# Reading a nanobody interface on a phosphotransferase IIA component

The surface this nanobody covers is almost entirely helical, with exposed methionine, isoleucine and leucine side chains set among polar and charged ones. It belongs to the lichenan-specific phosphotransferase enzyme IIA component from Bacillota.

Target sequence: MSIETISMQLIVNSGDAKSQAMEAIQSAKNGKIAEARAQIDKAGEYLTEAHRFQTEIIQEEADGNIKNMSVLLAHAQDHLMSAIMIIDIAKEFIDLYEKFFKNKEEGK

Starting nanobody sequence: EVQLVESGGGLVQPGGSLRLSCAASDYTSSIYRMGWYRQAPGKGREFVAAIYRGGYTNYADSVKGRFTISRDNSKNTVYLQMNSLRAEDTAVYYCAASLLTRLLKAYWGQGTQVTVSS

Predicted complex (target, then binder):
């Protein structure tokens, strides 16, 4: 599989992970905490697939096959990094909204 | 610079088990991926398993269901539990780590020998 094809798969799977994580935040904002947790699990599935492609890039780097960072490869790395970060942030938002709705019910 | 120390290799009979450990020297680094590669004599280095920030895991098809990668409460130590070992699992096993600050740079351990022989 070419570096270009691997990079495209990184972008696609990282993007799908980010989309699911953003939807999870919206679900939590609406009080649907269980749905938000399921959406984070789905985001994790996409991130796992993106990491499979990153494993191939790391192998190519270890073999000395990546002489220079192409714009496409750099873009793919940015997508992966942002997906990792957005999932972490989404989990924090879910925890926050869960606490918010729990406190709201108790304060009634 | 991250330094990786592997341990737990050895000689085992087919069907046996081993547990490999890899400790990273500097937990202040933003390690997002730790994993295992292996290299048999005369062959290239082959991916075995990885664990990522957030607990996600990947396995090579050849080891799924037999090997389990895990991380203890320390983010900088990973384990590879190898069950139902086969002769084809014989290799030098290398720990690898990747950092958020240098995504393409992999840090490698010195390797630990696993030999499966009857």
């Amino acid at each position: 599989m070419s570096i270009e094809t691997i990079s495209m798969q990184l972008i696609v799977n990282s993007g799908d992970a980010k989309s699911q994580a953003m939807e999870a935040i919206q679900s939590a904002k609406n009080g649907k905490i269980a749905e938000a947790r399921a959406q984070i699990d789905k985001a994790g599935e996409y991130l796992t697939e993106a990491h499979r492609f990153q494993t191939e890039i790391i192998q190519e780097e270890a073999d000395g096959n990546i002489k220079n960072m192409s714009v496409l490869l750099a873009h793919a790395q940015d997508h992966l990094m942002s997906a990792i970060m957005i999932i972490d942030i989404a989990k924090e938002f879910i925890d926050l909204y869960e606490k918010f709705f729990k406190n709201k019910e108790e304060g009634k | 610079e991250v330094q990786l120390v592997e341990s737990g290799g050895g000689l085992v009979q087919p069907g046996g088990s081993l547990r490999l450990s890899c400790a990273a020297s500097d937990y202040t680094s933003s390690i997002y991926r730790m994993g295992w590669y292996r290299q048999a004599p005369g062959k290239g280095r082959e991916f075995v398993a990885a664990i990522y920030r957030g607990g996600y895991t990947n396995y090579a098809d050849s080891v799924k269901g037999r090997f389990t990668i895990s991380r203890d409460n320390s983010k900088n130590t990973v384990y590879l539990q190898m069950n139902s070992l086969r002769a084809e699992d014989t290799a030098v096993y290398y720990c690898a780590a990747s950092l958020l600050t240098r995504l393409l740079k992999a840090y490698w351990g010195q390797g630990t020998q696993v030999t499966v022989s009857s």

Every structure and binding effect described here is computed, and none is measured. Numbering runs sequentially along each chain and follows no antibody scheme.

At the start, the binder's CDR1 and CDR2 loops gather around target His51, Gln54 and Thr55, while three CDR3 leucines cover target Met69, Leu73, Gln77 and Met81. Each candidate is made from the best design so far, called the baseline, and compared with it.

## Candidate 1: Y56W/K105E

What happens when Tyr56 in CDR2 becomes tryptophan and Lys105 in CDR3 becomes glutamate?

Result: The candidate ranks worse, and the baseline stays. Tyr56 rests against target Gly44 and Leu47, while Lys105 has no consistent partner. The edited binder cannot be placed reliably, so contacts cannot tell us whether the larger ring or the reversed charge is responsible.

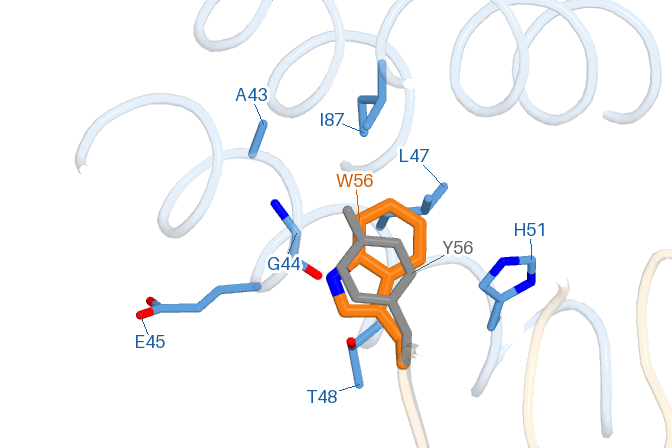
Y56W laid onto the earlier design's pose near target Gly44, Leu47 and Thr48, with the old side chain gray, the new one orange and target residues blue. Throughout, dashed lines are the polar contacts of just the one model drawn; the text goes by what most predictions agree on, which may be fewer bonds.

## Candidate 2: Y56H

How does a smaller, more polar ring fare at binder position 56?

Result: Predicted affinity falls, and the edit is dropped. Histidine may cover target Gly44 and Leu47 less well than tyrosine, but without a dependable bound structure this is only an inference.

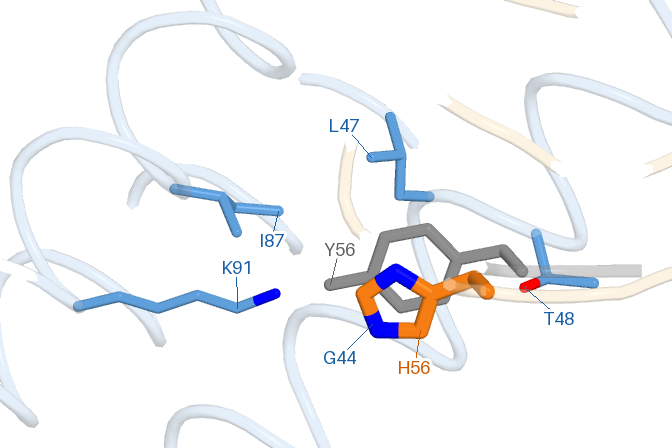
Y56H beside target Gly44, Leu47 and Thr48.

## Candidate 3: Y52V

What follows from trading Tyr52 in CDR2 for a compact valine?

Result: The modelled interface improves greatly, and Y52V enters the baseline. Tyr52 lies against target His51 and hydrogen-bonds to its backbone and to target Thr55. Valine keeps only the nonpolar contact with His51.

Nearby, binder Arg33 settles against target Gln54 and Thr55, and binder Tyr37 bonds to the Thr55 backbone, although the salt bridge from binder Arg53 to target Asp88 is among the losses. The smaller residue may let its neighbours sit closer to the helix.

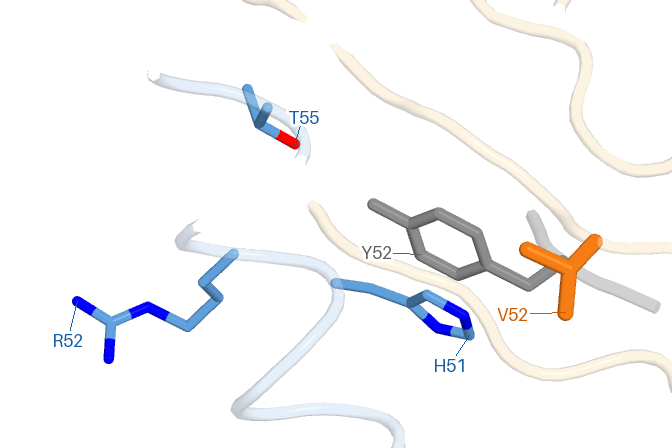
Y52V with target His51, Arg52 and Thr55.

## Candidate 4: Y56W

With Val52 in the binder, what does tryptophan alone do at position 56?

Result: Computed binding goes up, and Trp56 is carried forward. Where tyrosine meets target Gly44 and Leu47, the broader ring meets Thr48 and His51, plausibly burying more helical surface. The backbone of binder Phe47 also gains a hydrogen bond to target Gln59. Candidate 1 differs at both positions 52 and 105, so either could account for the contrast.

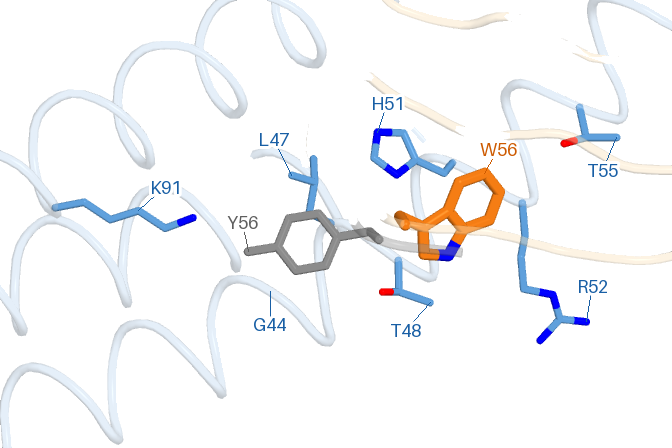
Y56W among target Gly44, Leu47, Thr48 and His51.

## Candidate 5: L103P

How does CDR3 respond to proline in place of Leu103?

Result: Predicted affinity is essentially unchanged, so the baseline keeps leucine. Proline preserves the backbone hydrogen bond to target Gln54 and the contacts with Leu80 and Met81. It loses target Ile84 and touches Gln77 without bonding to it. A stiffer loop may offset these losses.

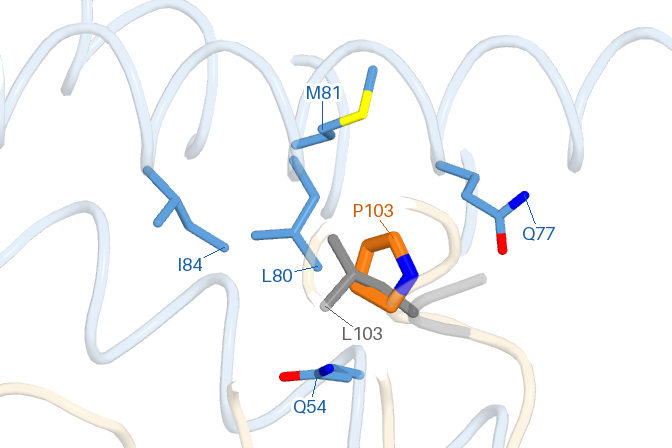
L103P facing target Gln54, Gln77, Leu80 and Met81.

## Candidate 6: L103P/K105E

And what if that proline comes with a charge reversal at binder position 105?

Result: This pair outperforms the baseline in silico, and both edits are kept. Pro103 makes the same contacts as in candidate 5. Lys105, which by now forms a salt bridge with target Glu61, gives way to a glutamate that touches target Met69 and hydrogen-bonds to Gln77.

Comparison with candidate 5 credits K105E, at least alongside proline. Perhaps glutamate makes up for the Gln77 bond that proline gives up.

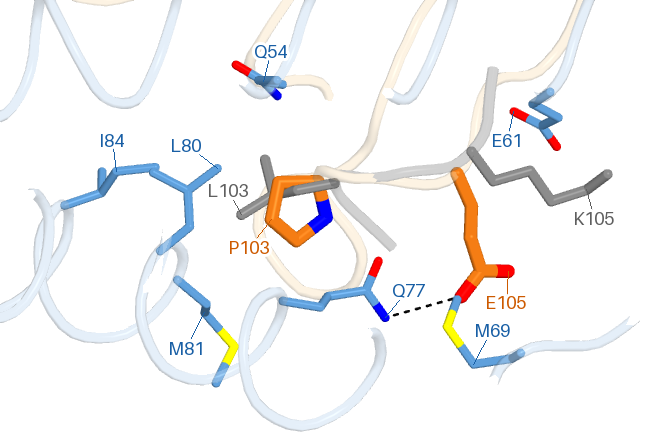
L103P/K105E with target Glu61, Met69, Gln77 and Met81.

## Candidate 7: Y32K

What is the effect of replacing Tyr32 in CDR1 with lysine?

Result: Computed binding goes down sharply, and tyrosine stays. Its ring contacts target His51 and Ile84, and it hydrogen-bonds to His51. The lysine variant has no trustworthy placement. A flexible, charged chain is probably a poor substitute for a flat ring on this partly nonpolar patch.

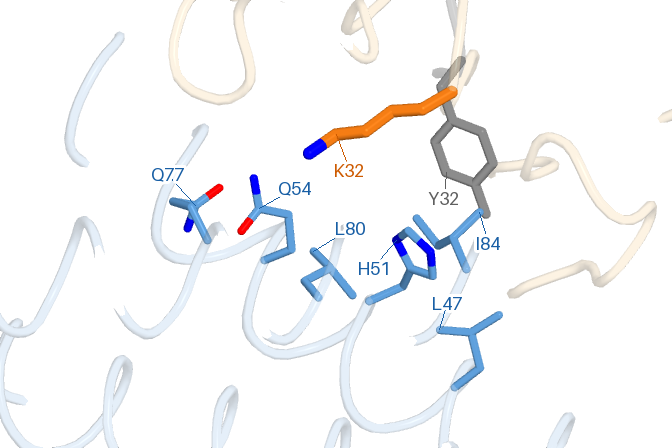
Y32K near target His51, Gln54 and Ile84.

## Candidate 8: Y32K/S98G

How does the same lysine fare when Ser98 in CDR3 also becomes glycine?

Result: The candidate ranks far worse and is set aside. Ser98 only grazes target Gln54 and Ile58, and the new binding arrangement is again uncertain. Y32K alone produces a large drop, and any flexibility glycine adds does not rescue it.

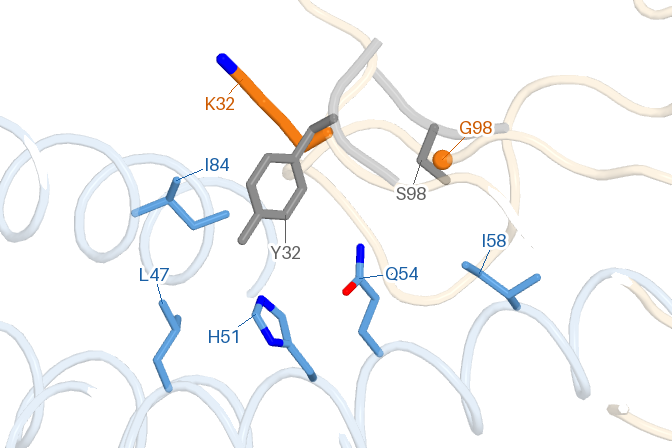
Y32K/S98G laid onto the earlier design's pose, with target His51, Gln54, Ile58 and Ile84.

## Candidate 9: N58V/L104T

What comes of putting valine at position 58 in CDR2 and threonine at 104 in CDR3?

Result: Predicted affinity rises, and both edits join the baseline. Asn58 hardly reaches target Arg52, whereas valine sits against both His51 and Arg52. Leu104 spreads across a patch including target Leu10, Leu73 and Ala76, while threonine retains only Ile57 and Gln77.

The binder also shifts, bringing its Tyr32 to target Gln54 and Met81 and its Arg53 to target Ile84. The gain may reflect this new seating, and neither edit can claim it alone.

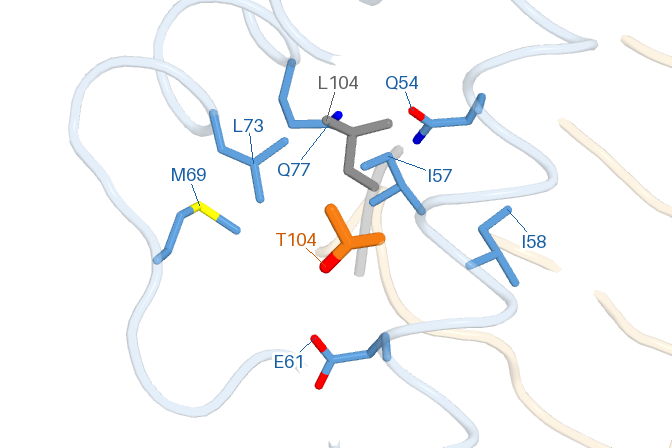
L104T with target Ile57, Leu73 and Gln77.

## Candidate 10: W56L/P103S

Suppose binder Trp56 becomes leucine and Pro103 becomes serine: what changes?

Result: The modelled interface deteriorates, so neither edit is kept. Trp56 now lies over target Ile40 and Gly44, and leucine covers Gly44 and Leu47 instead. Serine keeps proline's partners and adds a hydrogen bond to target Gln77, but binder Gly54 loses its backbone bond to target Lys91. Less ring surface or a looser CDR3 could be the cause.

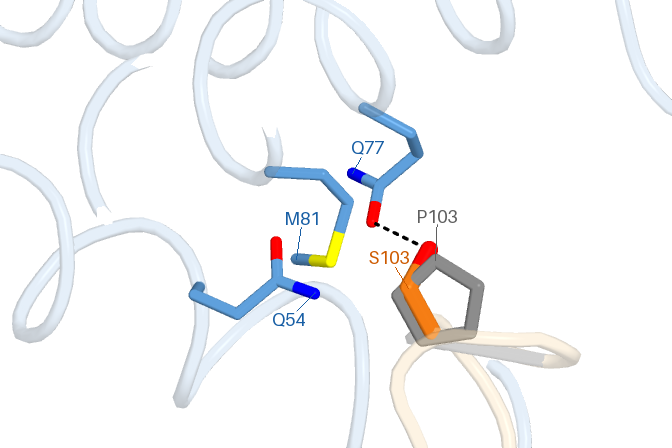
P103S beside target Gln54, Gln77 and Met81.

## Candidate 11: T57L/T104L

What do leucines do in place of Thr57 in CDR2 and Thr104 in CDR3?

Result: The design underperforms by a wide margin in silico, and both threonines remain. Thr57 brushes target Thr48, while Leu57 finds no lasting partner. Leu104 regains target Leu10 and Leu73, yet binder Tyr32 leaves target Met81 and binder Arg53 leaves target Ile84. This looks like a partial reversal of the shift in candidate 9, though the edits cannot be separated.

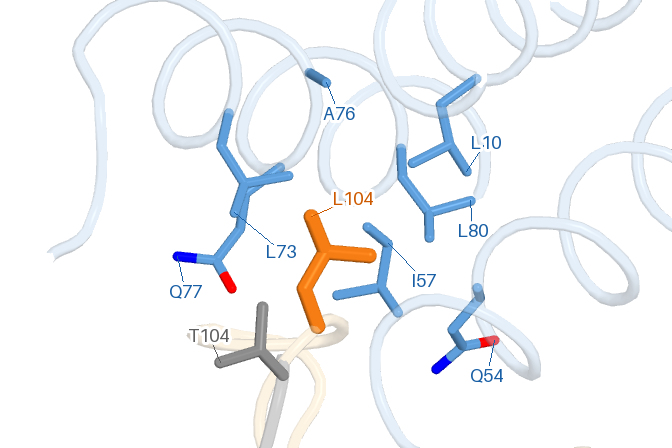
T104L among target Leu10, Gln54, Leu73 and Gln77.

## Candidate 12: V58D/T104S

Where do aspartate at binder position 58 and serine at 104 take the design?

Result: Predicted affinity falls steeply, leaving the baseline as it is. Aspartate forms a salt bridge with target Arg52 but gives up valine's fit against His51. Serine bonds through its backbone to target Gln77 but loses Ile57, and the bond from binder Gly54 to target Lys91 disappears. The new polar contacts probably do not repay the lost nonpolar ones.

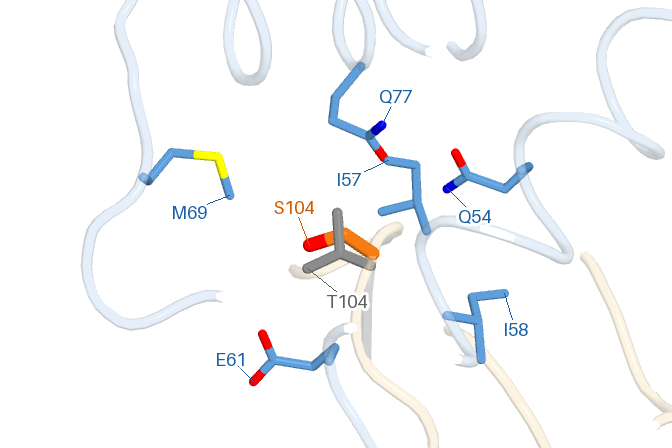
T104S near target Ile57 and Gln77.

## Candidate 13: R33L

How does leucine compare with Arg33 in CDR1?

Result: Computed binding goes down, and arginine is retained. Arg33 hydrogen-bonds to target Thr55 and the His51 backbone while lying along Thr55 and Ile58. Leucine only skims these residues, which suggests that the site rewards both reach and hydrogen-bond donors.

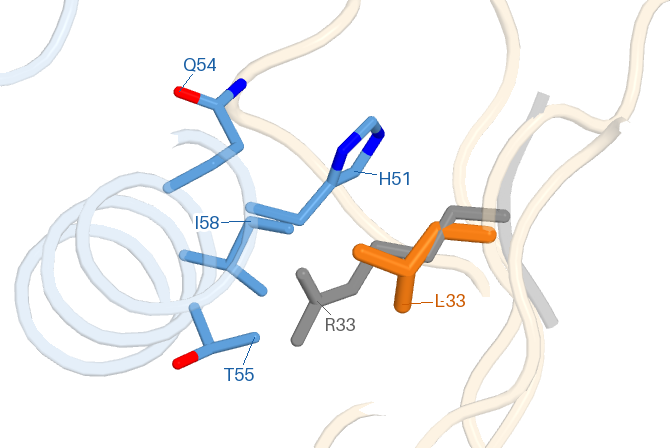
R33L facing target His51, Thr55 and Ile58.

## Candidate 14: Y32I/S98Y

What if binder Tyr32 becomes isoleucine while Ser98 becomes tyrosine?

Result: The modelled interface deteriorates severely, and the pair is discarded. Isoleucine holds target Met81 and Ile84 but loses His51 and the hydrogen bond to Gln54. Tyr98 makes fuller contact with target Ile58, while binder Gly54 loses its bond to target Lys91. Removing the Tyr32 ring is a likely cause given candidate 7, but S98Y is not tested alone.

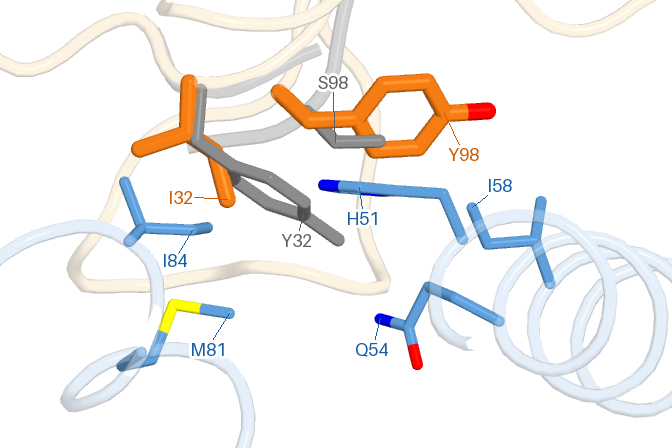
Y32I/S98Y with target His51, Gln54, Ile58, Met81 and Ile84.

## Candidate 15: S98T

What does an added methyl group do at binder position 98?

Result: The candidate ranks about level with the baseline, which keeps serine. Threonine turns a glancing contact with target Ile58 into a closer one, apparently too small a change to matter.

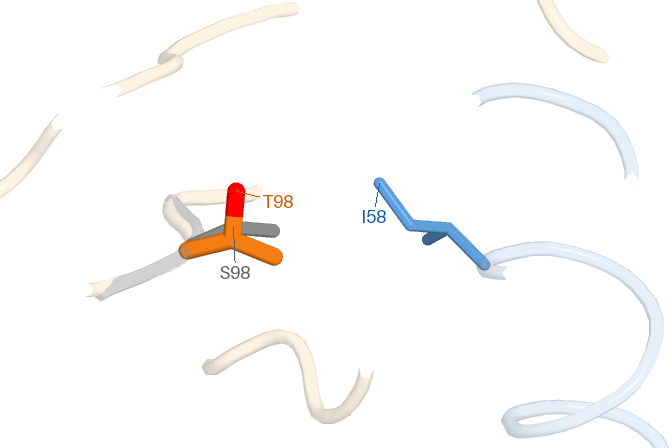
S98T beside target Ile58.

## Candidate 16: W56D/T104I

How does the binder fare with aspartate for Trp56 and isoleucine for Thr104?

Result: It underperforms in silico, and the baseline holds. Aspartate hydrogen-bonds to target Thr48 but abandons Ile40 and Gly44. Isoleucine keeps target Ile57 and Gln77 and extends to Glu61, Ile66 and Met69. Losing the large ring may outweigh that extension, or the extra bulk at 104 may itself be unhelpful.

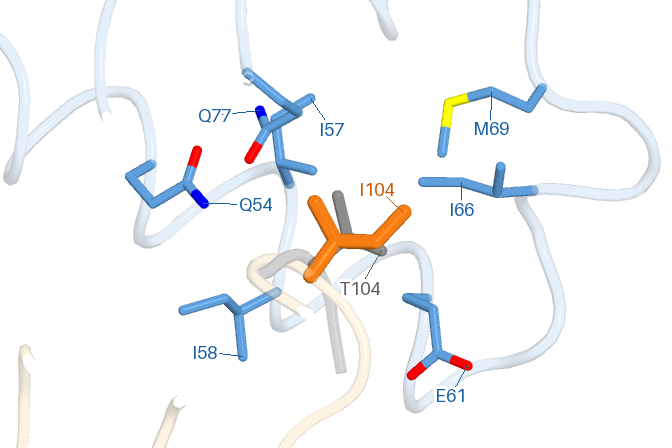
T104I among target Ile57, Glu61, Ile66, Met69 and Gln77.

## The resulting design: Y52V/Y56W/N58V/L103P/L104T/K105E

Candidate 9 is the best overall. It ranks far better than the starting nanobody, and its interface is predicted with confidence.

Final sequence: EVQLVESGGGLVQPGGSLRLSCAASDYTSSIYRMGWYRQAPGKGREFVAAIVRGGWTVYADSVKGRFTISRDNSKNTVYLQMNSLRAEDTAVYYCAASLLTRPTEAYWGQGTQVTVSS

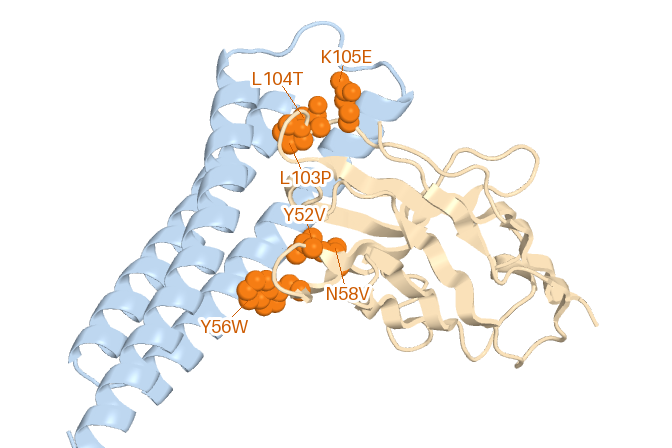
The whole final complex, with the target pale blue, the binder pale orange and side chains that differ from the start as orange spheres.

## What does this target want from a binder?

In CDR1, the predictions favor side chains that combine surface contact with hydrogen bonding. Tyr32 spans target His51, Gln54, Met81 and Ile84, and Arg33 reaches along target His51, Thr55 and Ile58.

In CDR2, they favor compact valine at 52 against target His51 and a large aromatic ring at 56 over target Ile40 and Gly44. Val58 fits beside target Arg52, though its support comes only from paired edits. Binder Arg53 and the Gly54 backbone add polar links to target Asp88 and Lys91.

In CDR3, the preferred model sets Leu100 and Pro103 against target Met81, and Thr104 against target Ile57 and Gln77, though position 104 is never varied alone. Glu105 helps alongside proline when introduced, but ends up near the like charge of target Glu61, so its final role is uncertain.

The predictions argue against removing the ring at binder position 32, swapping Arg33 for leucine, or combinations that exchange nonpolar cover at 56 or 58 for aspartate. They also favor judging each edit in its current setting, since a new salt bridge or broader local contact can accompany a poorer modelled interface overall.